Designing a nanobody against a bacterial DUF488 protein

The target is a bacterial DUF488 domain-containing protein, and the sequence used here may be just one domain of it: MITTSYYAQEKKIKNPVAISQQKYRWGTKSREYKKLAPPMYLVDYWKKGSITVEQYTEEYYRVVLSKLNPQEVLDEIIRIFGDDATLLCFEKAGEFCHRRLVAEWIEKGTGVEVPELQF

The binder is a nanobody (VHH) of 124 residues, which starts as: QVQLVESGGGLVQPGGSLRLSCVASGFTVSSYSDVYMGWFRQAPGKEREGLSLIDLNDPDDTSYSDSVKGRFTISRDNAKNTVYLQMNSLKPEDTAVYYCVAGLVYRGSYDYYWGQGTQVTVSS

This is the structural model for those sequences.
């Protein structure tokens, strides 16, 4: 089952796959799937507080998700990383992050659930 | 502004010990989604090497490179915003400039800050 989590939990994650532009840290065991990474200008706008959740969501869909097919992305992740891949980004559980937008996008497009790991 | 100041470097004989300190200032840990601190080193003619990292929000979350595991120990004092690297059983191969690093996680980004470095020389 493909899942989502955040980098602070990487040590507890069996098969971590990063979906951010920035590498988490030195010595990370995470492999990378950058097709889902937000462009750095969008990350910068979000960091500075100059856009809302709604504006971020719209832009992320426009520049990343609208150019991809959710079934093809799901199939590719499973093929490259395995069916137990956990997609990671920086924000902790309960904070807004594109990993949950990806999860919803896959669920709506394929019917496959992509839950956030609970610890 | 974020500042990291290392101390504790110097000359030591093989088999000896040193304790490095890094005092961080210019940020409040609770203002960030997560804060990591740690140590890198760079020997002459070599690439910068990560050694150890500690999560300031979870003191049990530490990591070590294989080259130092069992010899080096990272610890912290959040009351002083200070991180330590205890270096035991030092070898000539440990000779390098040692850098403190901080990673601050805020709204989808990880900003790195580096100290100026402190020289450690392991020699007879």
């Amino acid at each position: 089952m493909i899942t989502t989590s955040y980098y602070a939990q990487e040590k507890k994650i069996k098969n971590p796959v990063a979906i951010s532009q920035q590498k988490y840290r030195w010595g990370t065991k995470s492999r990378e799937y950058k097709k889902l990474a937000p462009p750095m200008y969008l990350v910068d706008y979000w960091k500075k507080g100059s856009i809302t959740v709604e504006q971020y969501t719209e832009e992320y869909y426009r520049v990343v998700l609208s150019k991809l097919n959710p079934q093809e992305v799901l199939d590719e992740i499973i093929r490259i990383f395995g069916d137990d891949a956990t997609l990671l980004c920086f924000e902790k559980a309960g904070e807004f992050c594109h990993r949950r937008l990806v999860a919803e996008w896959i669920e709506k497009g394929t019917g496959v659930e992509v839950p956030e790991l609970q610890f | 502004q974020v500042q990291l100041v290392e101390s504790g470097g110097g000359l030591v004989q093989p088999g000896g010990s040193l304790r490095l300190s890094c005092v961080a200032s210019g940020f409040t840990v609770s203002s960030y989604s997560d804060v990591y601190m740690g140590w890198f080193r760079q020997a002459p003619g070599k690439e910068r090497e990560g050694l150890s990292l500690i999560d300031l929000n979870d003191p049990d979350d530490t990591s070590y490179s294989d080259s130092v595991k069992g010899r080096f120990t990272i610890s912290r004092d959040n009351a002083k915003n200070t991180v330590y690297l205890q270096m035991n059983s030092l070898k000539p191969e440990d000779t390098a400039v040692y850098y403190c690093v901080a990673g601050l996680v805020y709204r989808g980004s990880y900003d790195y800050y580096w100290g100026q470095g402190t020289q450690v020389t392991v020699s007879s």

The site on the target includes a loop carrying Tyr24, Arg25 and Trp26, a second loop stretch from Phe90 to Glu95, and the helical residues Ala8, Lys11, Trp46 and Lys47. Numbering runs sequentially along each chain and follows no antibody scheme. All structures and binding effects here come from computation rather than experiment. Each mutant is compared with the parent sequence, meaning the best design so far.

Basically, changing the binder's Arg107 to Phe pushes predicted binding downward. This CDR3 arginine lies against target Trp46 and Lys47 and hydrogen bonds to the Trp46 backbone. A phenyl ring cannot donate that bond, which may explain the loss, but the mutant cannot be placed reliably on the target.

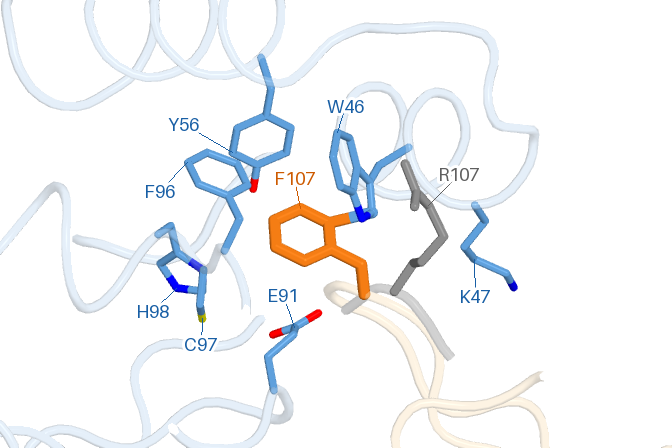
Arg107 to Phe near target Trp46 and Lys47, with the old side chain gray, the new one orange and target residues blue. Dashes in these pictures mark polar contacts in a single prediction; the description keeps to bonds found in a majority of the models.

For Tyr110 to Thr, also in CDR3, the predicted affinity reads up. The tyrosine rests on target Tyr24 and Phe90 while its backbone bonds to Gln22. Threonine instead hydrogen bonds to the Tyr24 backbone. Binder Asp34 and Val105 now reach Tyr24, and Val101 reaches Trp26, although Ser33 and Tyr106 lose contacts. The smaller residue may let other side chains settle around the target's aromatic loop. This mutant becomes the parent sequence.

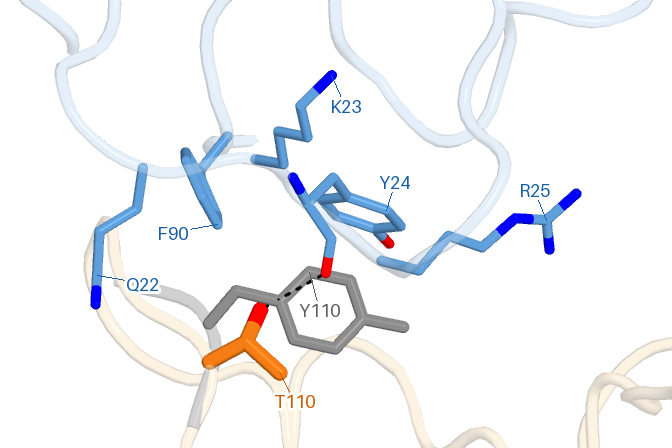
Tyr110 to Thr beside target Gln22, Tyr24 and Phe90.

The bottom line on Asp55 to Tyr is that modelled binding is essentially unaffected. This CDR2 aspartate only grazes target Arg25, whereas tyrosine lies against it and forms a hydrogen bond. However, binder Asp61 loses a salt bridge to the same arginine, so gain and loss may cancel. Asp55 stays.

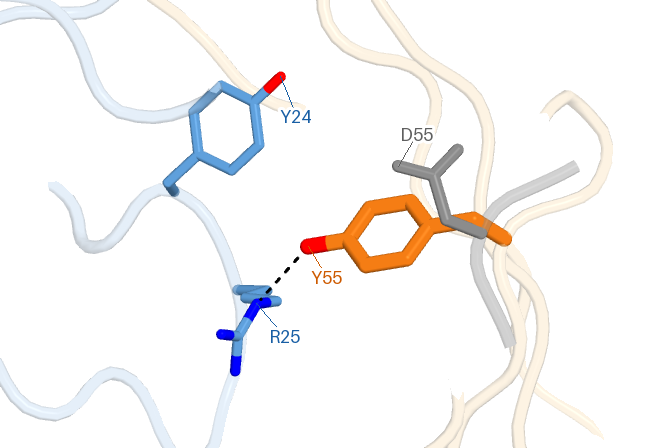
Asp55 to Tyr beside target Tyr24 and Arg25.

If you change Arg107 to Glu in this binder, predicted binding goes down sharply. Where arginine touches target Trp46 and Lys47, glutamate has no trustworthy modelled position, so any explanation is tentative. Like phenylalanine, its side chain cannot donate a hydrogen bond to the Trp46 backbone, and it also reverses the charge near target Glu91.

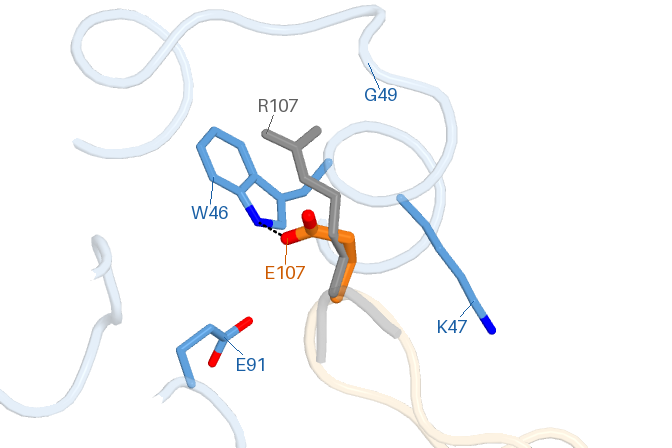
Arg107 to Glu near target Trp46, Lys47 and Glu91.

Basically, Tyr36 to Phe pushes computed binding strongly upward. The CDR1 tyrosine contacts target Tyr24 and Arg25, and without its hydroxyl the ring also reaches Trp26. Binder Ser33 gains a hydrogen bond to target Glu95, Asp34 meets Ala8, and the Ser52 backbone bonds to Trp26, while Val105 and Thr110 release Tyr24. A wholly nonpolar ring plausibly suits this aromatic surface better. The parent sequence now carries Phe36 and Thr110.

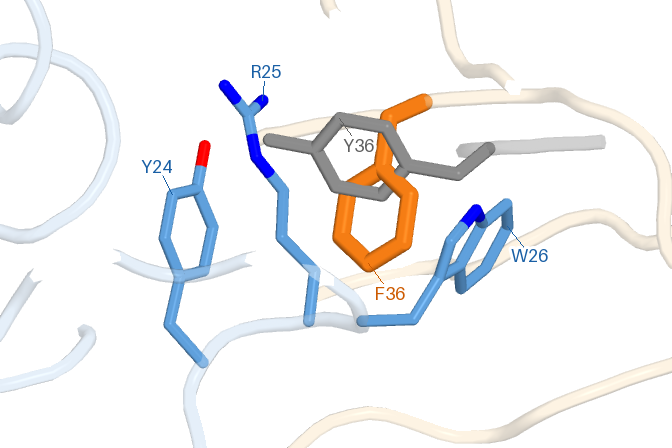
Tyr36 to Phe beside target Tyr24, Arg25 and Trp26.

For Thr110 to Gly, the predicted affinity reads far lower. Both residues bond through their backbone to target Gln22, but in the mutant, binder Tyr106 and Ser109 lose their backbone hydrogen bonds to target Lys47. Glycine probably loosens CDR3, whereas branched threonine may restrain the loop without the bulk of tyrosine.

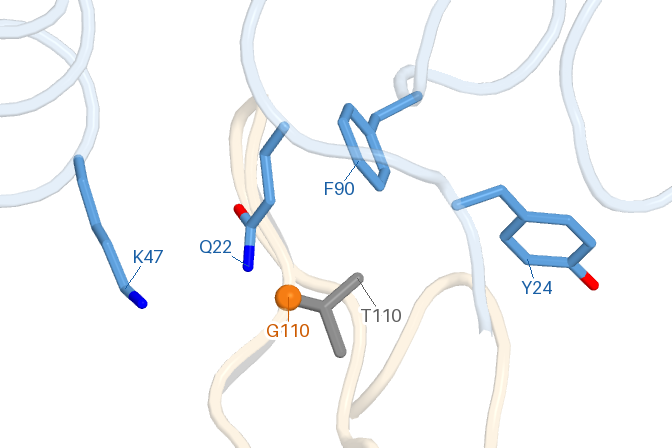
Thr110 to Gly near target Gln22, Tyr24, Lys47 and Phe90.

The bottom line on Phe36 to Trp is little change in expected binding. Of phenylalanine's contacts with target Tyr24, Arg25 and Trp26, tryptophan keeps only Arg25. Binder Ser52, Val101 and Tyr112 also lose contacts with that loop. The contacts do not explain why the mutant holds level. Phe36 is retained.

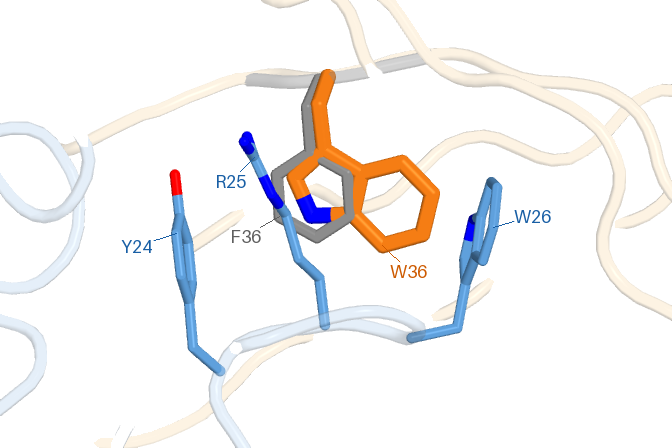
Phe36 to Trp beside target Tyr24, Arg25 and Trp26.

If you change Asp55 to Asn, predicted binding goes down steeply. In the current parent sequence, Asp55 forms a salt bridge with target Arg25. Asparagine is similar in shape but neutral, and makes no lasting contact with the target. Binder Ser33, Asp34 and Ser52 each lose a contact too. Letting go of Arg25 seems to cost more than Val105 and Thr110 recover at target Tyr24.

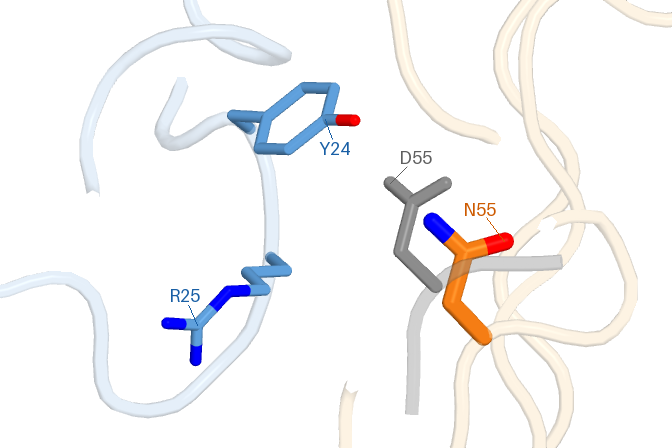
Asp55 to Asn beside target Tyr24 and Arg25.

Basically, Gly108 to Ile pushes modelled binding far downward. This CDR3 position keeps its backbone hydrogen bond to target Glu91, and the new side chain adds contacts with target Trp46 and Tyr56. Yet the backbones of binder Tyr106 and Ser109 lose their bonds to Lys47. Making room for isoleucine may distort the loop, so added contact need not mean a better fit.

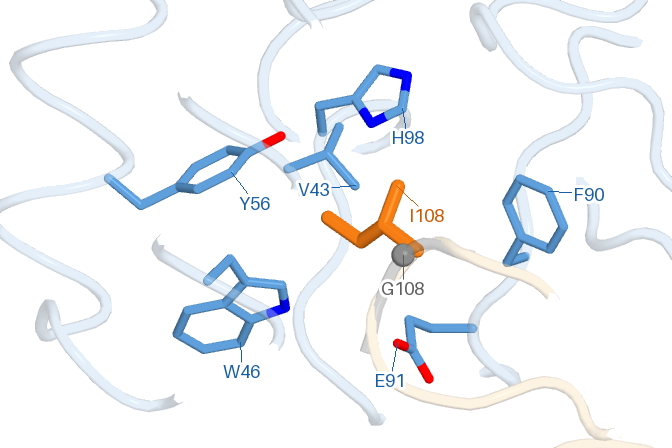
Gly108 to Ile among target Trp46, Tyr56 and Glu91.

For Asp34 to Pro, the computed affinity shows a large drop. The CDR1 aspartate touches target Ala8 and hydrogen bonds to Tyr24, while proline simply rests against Tyr24. Binder Ser33, Ser52 and Tyr106 lose hydrogen bonds, though Asp61, Val105 and Thr110 gain contacts. Proline's side chain cannot accept a hydrogen bond, and its ring constrains the backbone. Either could be responsible.

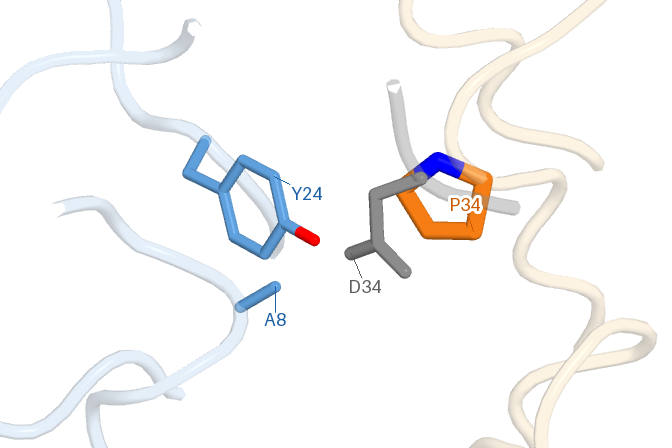
Asp34 to Pro beside target Ala8 and Tyr24.

The bottom line on Ser33 to Asp is poorer predicted binding. This CDR1 serine hydrogen bonds to target Glu95, whereas aspartate merely brushes Lys92. Among other shifts, CDR3 loses its backbone bonds to target Lys47. A likely reason is that a hydroxyl can donate a hydrogen bond to glutamate, while another carboxylate repels it.

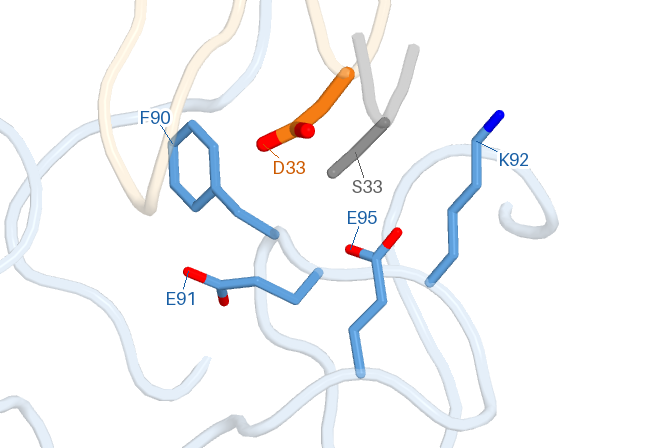
Ser33 to Asp near target Lys92 and Glu95.

If you change Asp55 to Met, predicted binding more or less stays put. The salt bridge to target Arg25 gives way to packing against that residue, and binder Ser33 and Asp34 trade contacts with Glu95 and Ala8 for Lys92. Taken with tyrosine and asparagine, this suggests that position 55 needs some hold on Arg25, whether by charge or by packing. The parent sequence keeps aspartate.

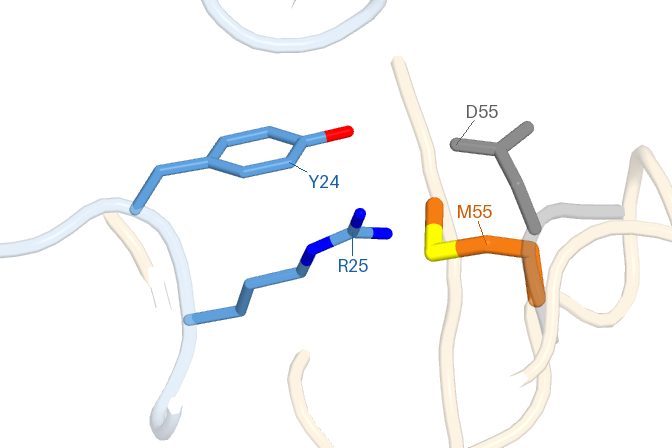
Asp55 to Met beside target Tyr24 and Arg25.

Basically, Asp61 to Ile pushes expected binding sharply downward. Both side chains at this CDR2 position lie against target Lys11, but only aspartate forms a salt bridge with Arg25. Backbone hydrogen bonds from binder Ser52, Tyr106 and Ser109 also vanish, despite new contacts at target Tyr24 and Lys92. Between two basic residues, a negative charge is probably what counts.

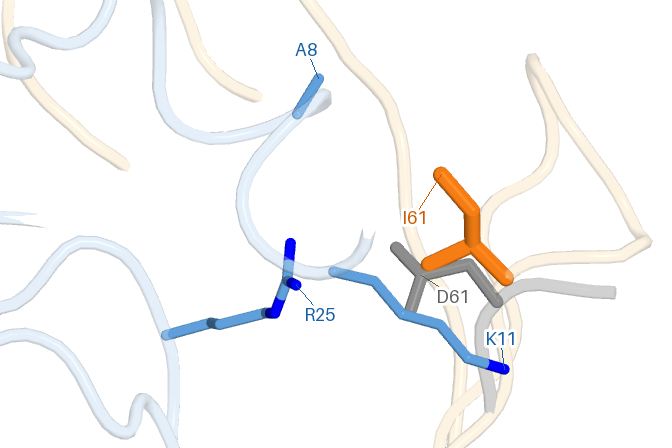
Asp61 to Ile near target Ala8, Lys11 and Arg25.

For Leu53 to Val, the predicted affinity reads up. Both versions of this CDR2 residue sit against target Arg25 and Trp26, and nothing changes elsewhere, so the contacts leave the gain unexplained. The shorter, less flexible side chain may simply fit more easily. Val53 joins the parent sequence.

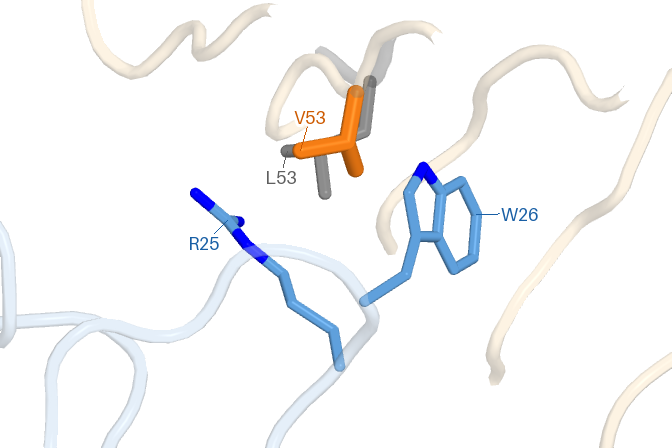
Leu53 to Val beside target Arg25 and Trp26.

The bottom line on Asp60 to Ser is that computed binding is about the same. This CDR2 residue hydrogen bonds to target Lys11 through its backbone in both designs, which is presumably why the side chain makes little difference. The mutation is not kept.

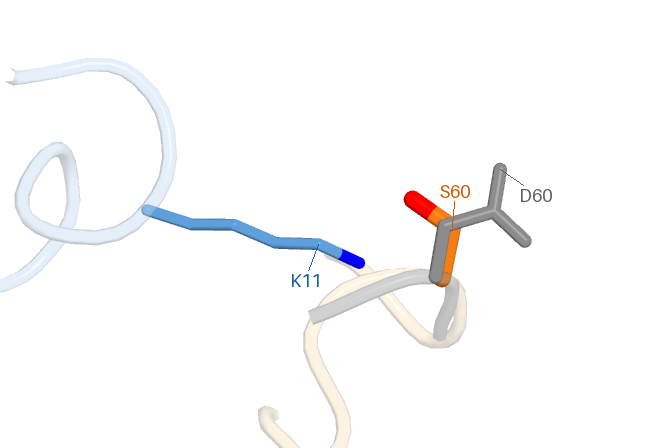
Asp60 to Ser beside target Lys11.

The best design overall combines Tyr36 to Phe, Leu53 to Val and Tyr110 to Thr. It is predicted to bind far better than the starting nanobody, with a confidently modelled interface. Its sequence is: QVQLVESGGGLVQPGGSLRLSCVASGFTVSSYSDVFMGWFRQAPGKEREGLSVIDLNDPDDTSYSDSVKGRFTISRDNAKNTVYLQMNSLKPEDTAVYYCVAGLVYRGSTDYYWGQGTQVTVSS

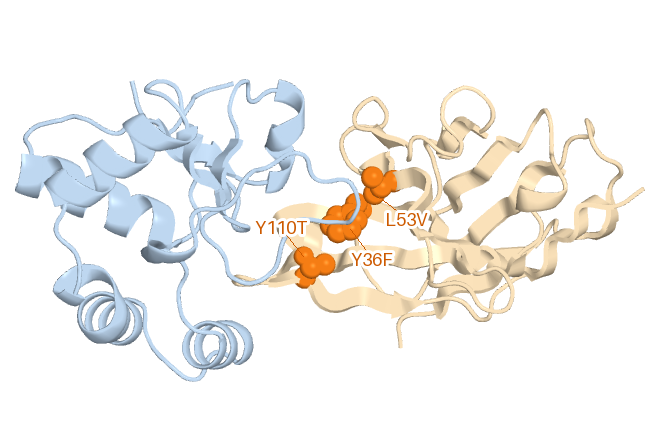
The final complex, with the target pale blue, the binder pale orange and the side chains that differ from the start as orange spheres.

What does this target want from a binder? Around its Tyr24, Arg25 and Trp26, the predictions favor a nonpolar patch of binder Phe36 and Val53, alongside Phe40 and Val101. They also favor keeping Arg25 engaged, with an acid at binder position 61 and either an acid or a side chain large enough to pack at 55. In CDR1, they favor Ser33 and Asp34 as hydrogen-bond partners for target Glu95 and Tyr24. In CDR3, which contacts target Trp46, Lys47 and Glu91, they favor arginine at 107, glycine at 108 and a compact threonine at 110.

Tryptophan at 36 and serine at 60 appear tolerable. The predictions argue against phenylalanine or glutamate at 107, bulk at 108, glycine at 110, proline at 34, an acid at 33, asparagine at 55 and a hydrophobic replacement for the charge at 61.